Minibinder variants against TRM112-like protein

The target was the multifunctional methyltransferase subunit TRM112-like protein, a small partner of several methyltransferases. Its site combined two helices with nearby loops and a stretch near the C terminus, presenting hydrophobic, polar and charged groups.

Target sequence: MKLLTHNMLTSHVRGVRPGGGFPLRIQATEVKVSNVDFNQEFVARMIPKVEWGALVEAAESLGHLSDLPPQLPPEYENNEDFLKKVHHVLLEVEVMEGVLKCPDSGREFPITKGIPNMLLSEEET

Starting binder, a 65-residue design with three helices: QSLREFYIEVYDKAKNEKDVDDMLKKFVDKLSKGQSKSWKKQMQNMAADHRPQLVQIVVHKAAHQ

A model of the two together, with the target as the first chain:
Amino acid sequence: MKLLTHNMLTSHVRGVRPGGGFPLRIQATEVKVSNVDFNQEFVARMIPKVEWGALVEAAESLGHLSDLPPQLPPEYENNEDFLKKVHHVLLEVEVMEGVLKCPDSGREFPITKGIPNMLLSEEET
Amino acid sequence: QSLREFYIEVYDKAKNEKDVDDMLKKFVDKLSKGQSKSWKKQMQNMAADHRPQLVQIVVHKAAHQ
């Protein structure tokens, strides 16, 4: 699971309040780092579509990923060094094994071979 | 529209795998209009990474309603 994917994932467990199933807490047991071709414009244009606070929290929970600031710096679109850090965190870090935990319900979703299982039982929906 | 808002919209509106693919295509096409080849490749990679989770939740939801 890439952190760009994590940033969209929301728990729909019954009883979760609107907005309450996000961000999912990452408990990683295996992480893979890979090279991805850097596109500065893509990263700059994706940042407004990312929930920034959730990305920073996810990166911190994985320990070694970045010095991402809690708030977006001014004029970040032209800051190549910053955009390369964001690129690394969003696209080059992959959680291969672990769990995603709903912050509201505590429901755990397993990650196996880089794929989160977001399926719920009938009683949970 | 954020990625999170798109995910919620798919969960709420898509009824099957075809609806997921149609909504993904529209989202990618809208963001890729007028963009470079390198951009479009990154958008396709992003869509491929997100598709399994979107299909999972929609197909499962439809099977249990």
């Amino acid at each position: 699971m890439k952190l760009l994917t994590h940033n969209m994932l929301t728990s729909h467990v019954r009883g979760v309040r609107p907005g309450g199933g996000f961000p999912l807490r990452i408990q990683a047991t295996e992480v893979k780092v890979s090279n991805v071709d850097f596109n500065q414009e893509f990263v700059a244009r994706m940042i407004p579509k990312v929930e920034w606070g959730a990305l920073v929290e996810a990166a911190e929970s994985l320990g070694h990923l970045s010095d991402l600031p809690p708030q977006l710096p001014p004029e970040y679109e032209n800051n190549e060094d910053f955009l390369k850090k964001v690129h690394h965190v969003l696209l080059e870090v992959e959680v291969m094994e672990g769990v995603l935990k709903c912050p509201d319900s505590g429901r755990e979703f397993p990650i196996t071979k880089g794929i989160p299982n977001m399926l719920l039982s009938e009683e949970e929906t | 529209q954020s990625l999170r808002e798109f995910y919620i919209e798919v969960y709420d509106k898509a009824k099957n795998e075809k609806d997921v693919d149609d909504m993904l295509k529209k989202f990618v096409d809208k963001l890729s209009k007028g963009q470079s080849k390198s951009w479009k490749k990154q958008m396709q990679n992003m869509a491929a990474d997100h598709r399994p989770q979107l299909v999972q939740i929609v197909v499962h939801k439809a099977a249990h309603q």

Binding was never measured, and all structures and outcomes described here were computed predictions. Each trial made one change to the best design so far, and a change was carried forward only where stated.

Trial 1. Changing R to V at position 4 was predicted to weaken the interaction greatly. In the binder's first helix, R4 had rested against target F22 and E51, and the variant could not be placed reliably on the target. A long, positive side chain probably suited this aromatic and acidic pair, whereas valine offered neither reach nor charge.

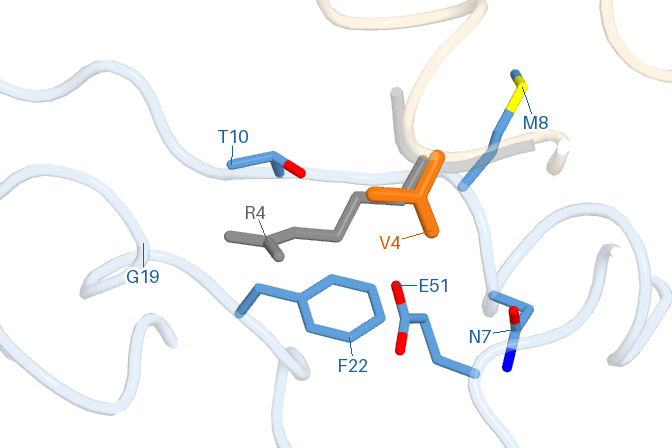
R to V at position 4, overlaid on the earlier pose, with the old side chain gray, the new one orange and target residues, including F22 and E51, blue. Only one of the repeated predictions is pictured each time, with dashes for its possible hydrogen bonds; the text goes by what most predictions agree on, which may be fewer bonds.

Trial 2. Judged against the best design so far, Q to F at position 56 diminished predicted binding. From the binder's third helix, Q56 had hydrogen-bonded to the backbone of target P116 and M118 and touched L119. No dependable binding arrangement emerged with phenylalanine, whose rigid ring may have fitted poorly against this loop.

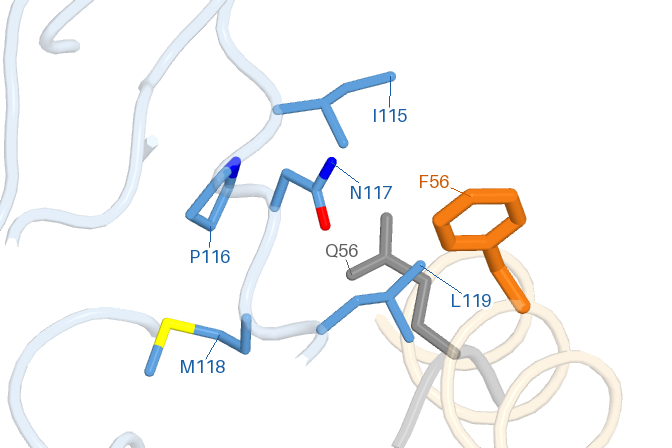
Q to F at position 56, with target P116, M118 and L119.

Trial 3. Taken on its own, M to V at position 43 appeared to disfavor binding in the model. Both side chains met target F42 from the third helix. Binder Q42 gained a contact with target N39, while binder I57 lost target M118. The contacts did not clearly explain the decline, though valine is shorter and less suited to helices.

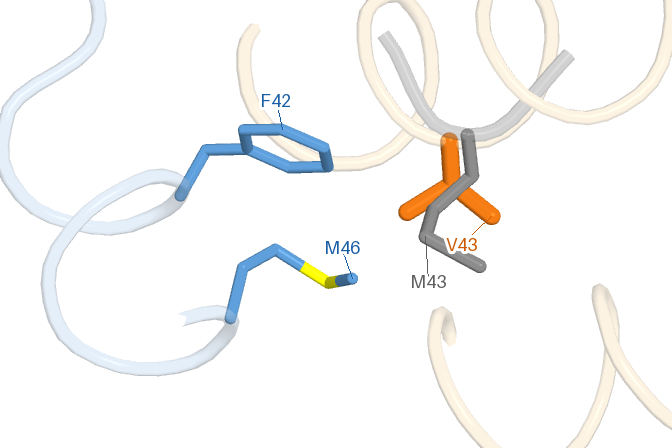
M to V at position 43, near target F42 and M46.

Trial 4. With W to Q at position 39, the binder was predicted to bind less tightly. W39, early in its third helix, had lain against target E41, F42 and R45, and the variant's placement was uncertain. Glutamine probably could not replace the broad ring that had covered this face of the target helix.

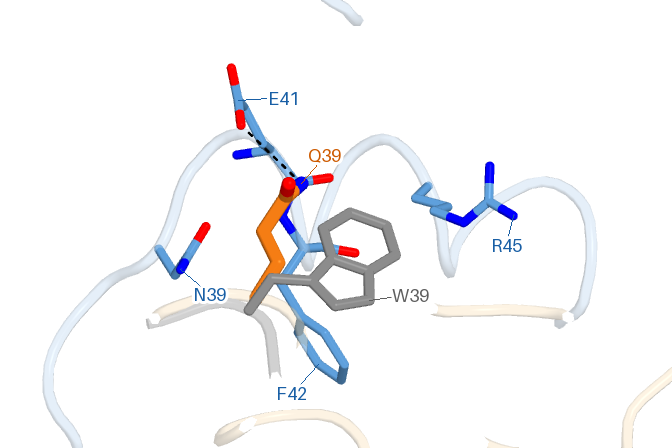
W to Q at position 39, with target E41, F42 and R45.

Trial 5. In the variant with I to A at position 57, the binder's modelled hold was about unchanged. Isoleucine had touched target M118 from the third helix, whereas alanine made no consistent contact. Binder H50 gained a hydrogen bond to the backbone of target L4, so the lost contact may have been either minor or offset.

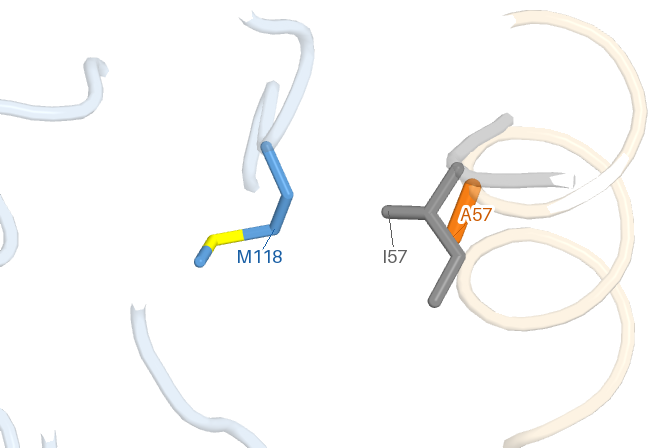
I to A at position 57, beside target M118.

Trial 6. Changing Q to M at position 56 seemed roughly binding-neutral in the prediction. Methionine stayed against target L119 but gave up the hydrogen bonds to the target backbone. Binder L3 gained target M8, while binder Q53, L54 and H60 lost interactions. Together with trial 2, this suggested that glutamine's bonds were dispensable and that a flexible chain fitted better than a ring.

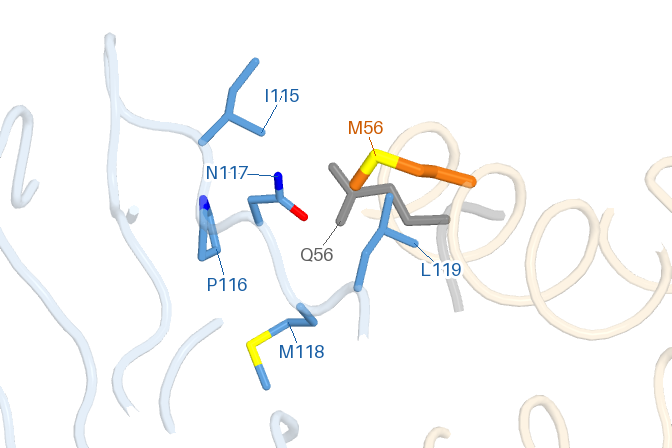
Q to M at position 56, with target P116, M118 and L119.

Trial 7. The predicted effect of S to P at position 2 was a much weaker interaction. Binder S2 had touched target K49 from the loop before the first helix, and the variant yielded no trustworthy complex. Proline restricts the backbone and may have disturbed the neighbouring main-chain hydrogen bond between binder L3 and target K49.

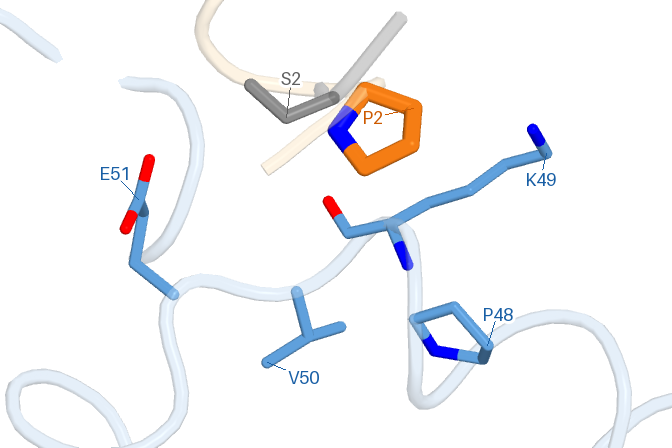
P replacing S at position 2, overlaid on the earlier pose near target K49 and E51.

Trial 8. Compared with the best design so far, S to W at position 2 made little difference to predicted binding. Tryptophan reached target M46 as well as K49, and binder R4 gained hydrogen bonds to target N7. Binder L3, however, traded target L4 and M46 for M8 and lost its backbone bond to K49. The gains and losses plausibly cancelled.

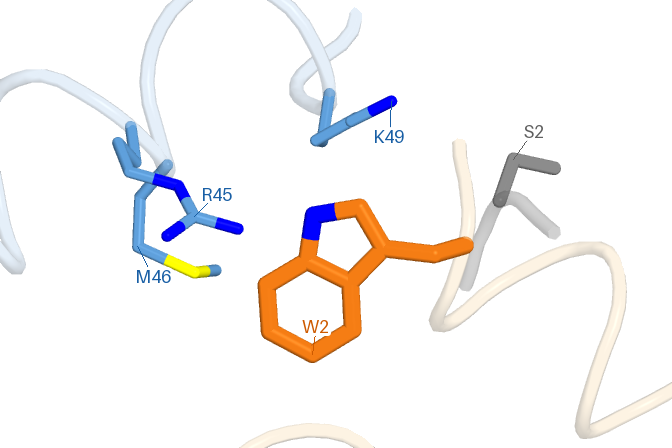
S to W at position 2, with the old binder overlaid on the new pose near target M46 and K49.

Trial 9. By itself, L to W at position 3 was predicted to disfavor binding. At the start of the binder's first helix, L3 had nestled among target L4, M46 and K49, with a backbone hydrogen bond to K49. The variant found no convincing position, perhaps because tryptophan was too large for that space.

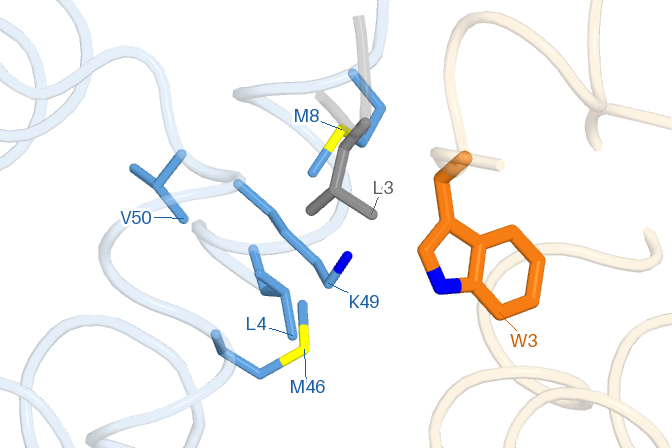
L to W at position 3, among target L4, M46 and K49.

Trial 10. With H to Y at position 64, the binder was expected to bind about as tightly. Either ring lay against target E122 from the end of the third helix, and binder Q53 picked up a contact with target M118. The two rings apparently did much the same job.

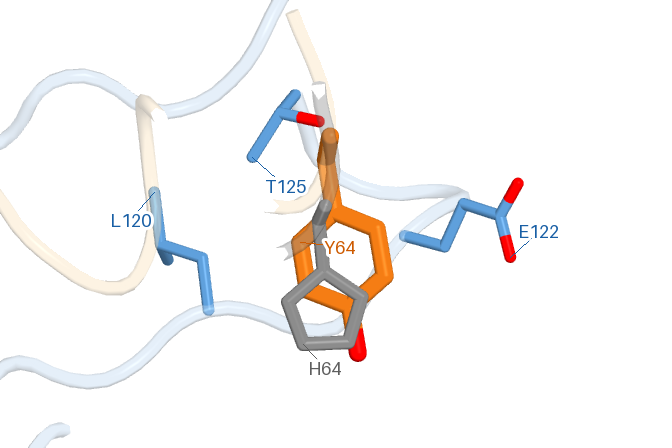
H to Y at position 64, with target L120, E122 and T125.

Trial 11. In the variant with Y to W at position 7, the predicted hold was much stronger, and the change was kept. Tyrosine had contacted target M8, L9 and T10 from the first helix, while tryptophan met only M8 and L9. Its larger ring may have covered this hydrophobic pair better. Elsewhere, binder L3 moved from target L4 to M8, binder S36 gained a hydrogen bond to target E41, and binder Q42 switched its bond from target D37 to N39. Binder D49 lost its salt bridge to target K2.

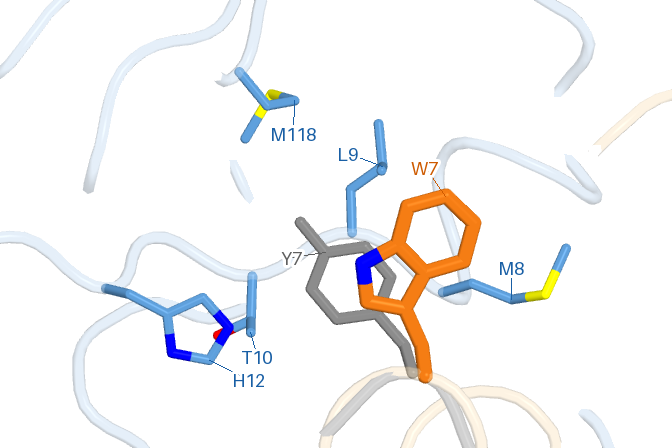
Y to W at position 7, with target M8, L9 and T10.

Trial 12. Changing M to Q at position 43 seemed to hurt computed binding badly. Glutamine still touched target F42, but the hydrogen bonds from binder S36 and Q42 to target E41 and N39 disappeared. A polar amide was probably a poor neighbour for the aromatic ring. Alongside the valine result, this suggested that both length and hydrophobicity mattered here.

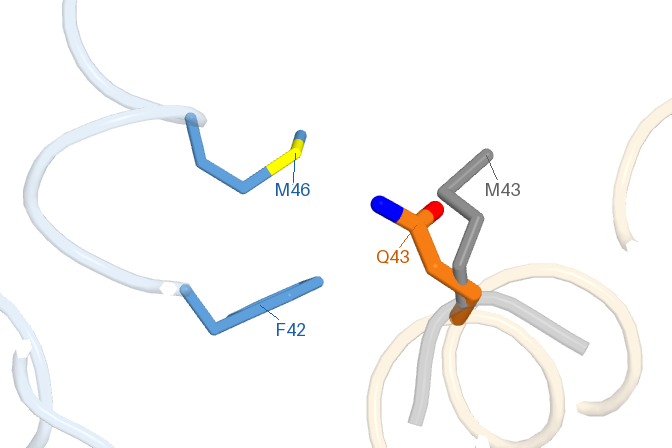
M to Q at position 43, near target F42 and M46.

Trial 13. Changing H to Y at position 64, now in the binder carrying W7, left the predicted interaction essentially alone. Histidine had only grazed target E122, whereas tyrosine rested on S121 and E122, and binder L3 regained target L4. Extra contact at this polar edge seemed to be worth little.

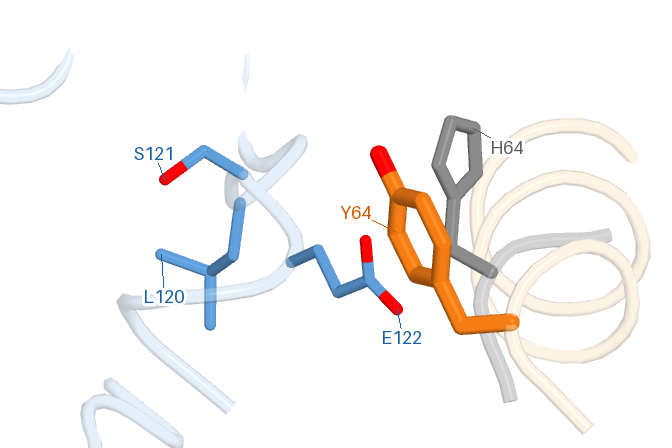
H to Y at position 64, with target L120, S121 and E122.

Trial 14. Judged against the best design so far, L to E at position 31 improved predicted binding and was carried forward. Leucine had leaned on target K49 from the second helix. Glutamate kept that contact and added a salt bridge to the lysine, a likely source of the gain. Binder Q35 also formed a hydrogen bond to target R45, and binder W39 exchanged target E41 for K49. Binder Q42 lost its bond to target N39, and binder M43 its contact with target F42.

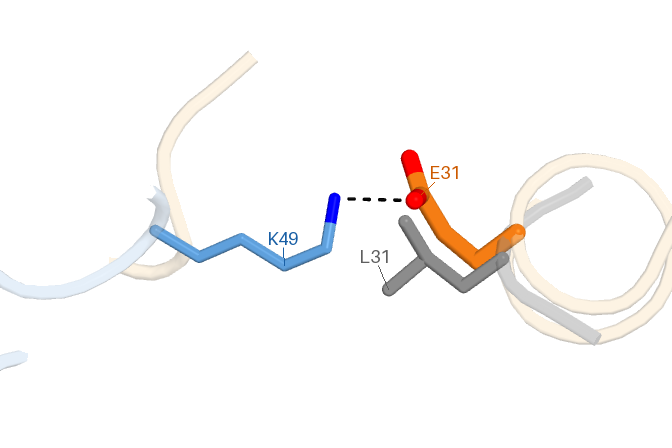
L to E at position 31, beside target K49.

Trial 15. Taken alone, W to Y at position 7 strongly disfavored binding in the model. Tyrosine touched target T10 again in addition to M8 and L9, and among other shifts binder S2 lost a hydrogen bond to target E51. This reversal supported trial 11: how well the ring covered the hydrophobic patch probably mattered more than how many residues it reached.

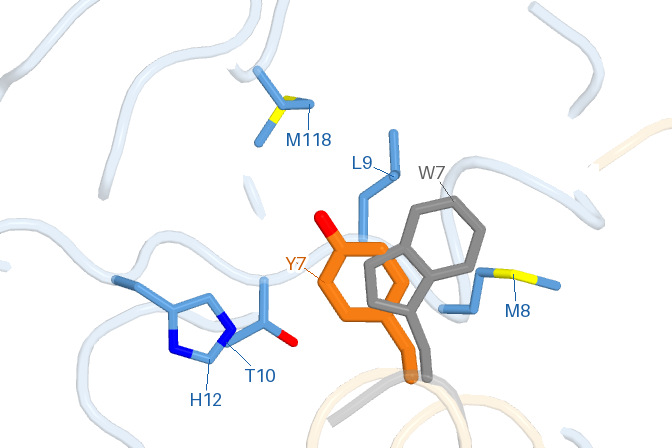
W to Y at position 7, with target M8, L9 and T10.

Trial 16. With Q to I at position 53, the binder was predicted to bind less tightly. Glutamine had hydrogen-bonded from the third helix to the backbone of target P116, whereas isoleucine merely brushed target T5. Binder R4 lost its salt bridge to target E51, and binder W39 slipped from target K49 back to E41. The position seemed to suit a polar group able to reach the target backbone.

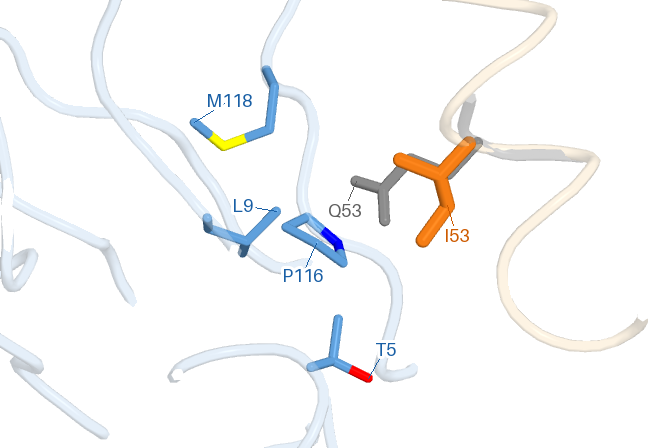
Q to I at position 53, with target T5, L9 and P116.

The best design overall came from trial 14 and combined Y to W at position 7 with L to E at position 31. It was predicted to bind far better than the start, and its interface was modelled with confidence.

Final sequence: QSLREFWIEVYDKAKNEKDVDDMLKKFVDKESKGQSKSWKKQMQNMAADHRPQLVQIVVHKAAHQ

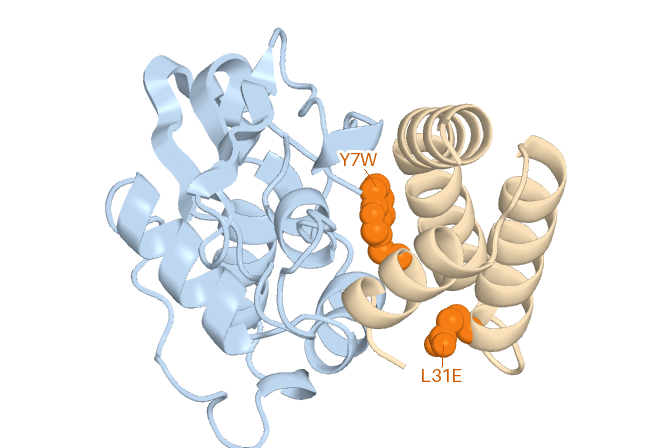
The whole final complex, with the target pale blue, the binder pale orange and the side chains that differ from the start as orange spheres.

The predictions favored a first helix with leucine at position 3 against target M8, M46 and K49, arginine at 4 against target F22 and E51, and tryptophan at 7 over target M8 and L9. In the second helix they favored glutamate at 31, opposite target K49. In the third they favored tryptophan at 39 over target F42 and R45, and glutamine at 53 for the backbone of target P116. Methionine was preferred at 43, although its direct contact was absent from the final model.

Binder positions 57 and 64 tolerated the substitutions tried, as did 2 with tryptophan and 56 with methionine, all without predicted gain. The predictions argued against proline at 2, bulky rings at 3 or 56, smaller side chains at 4, 7 or 39, a short branched or polar residue at 43, and a branched hydrophobic one at 53.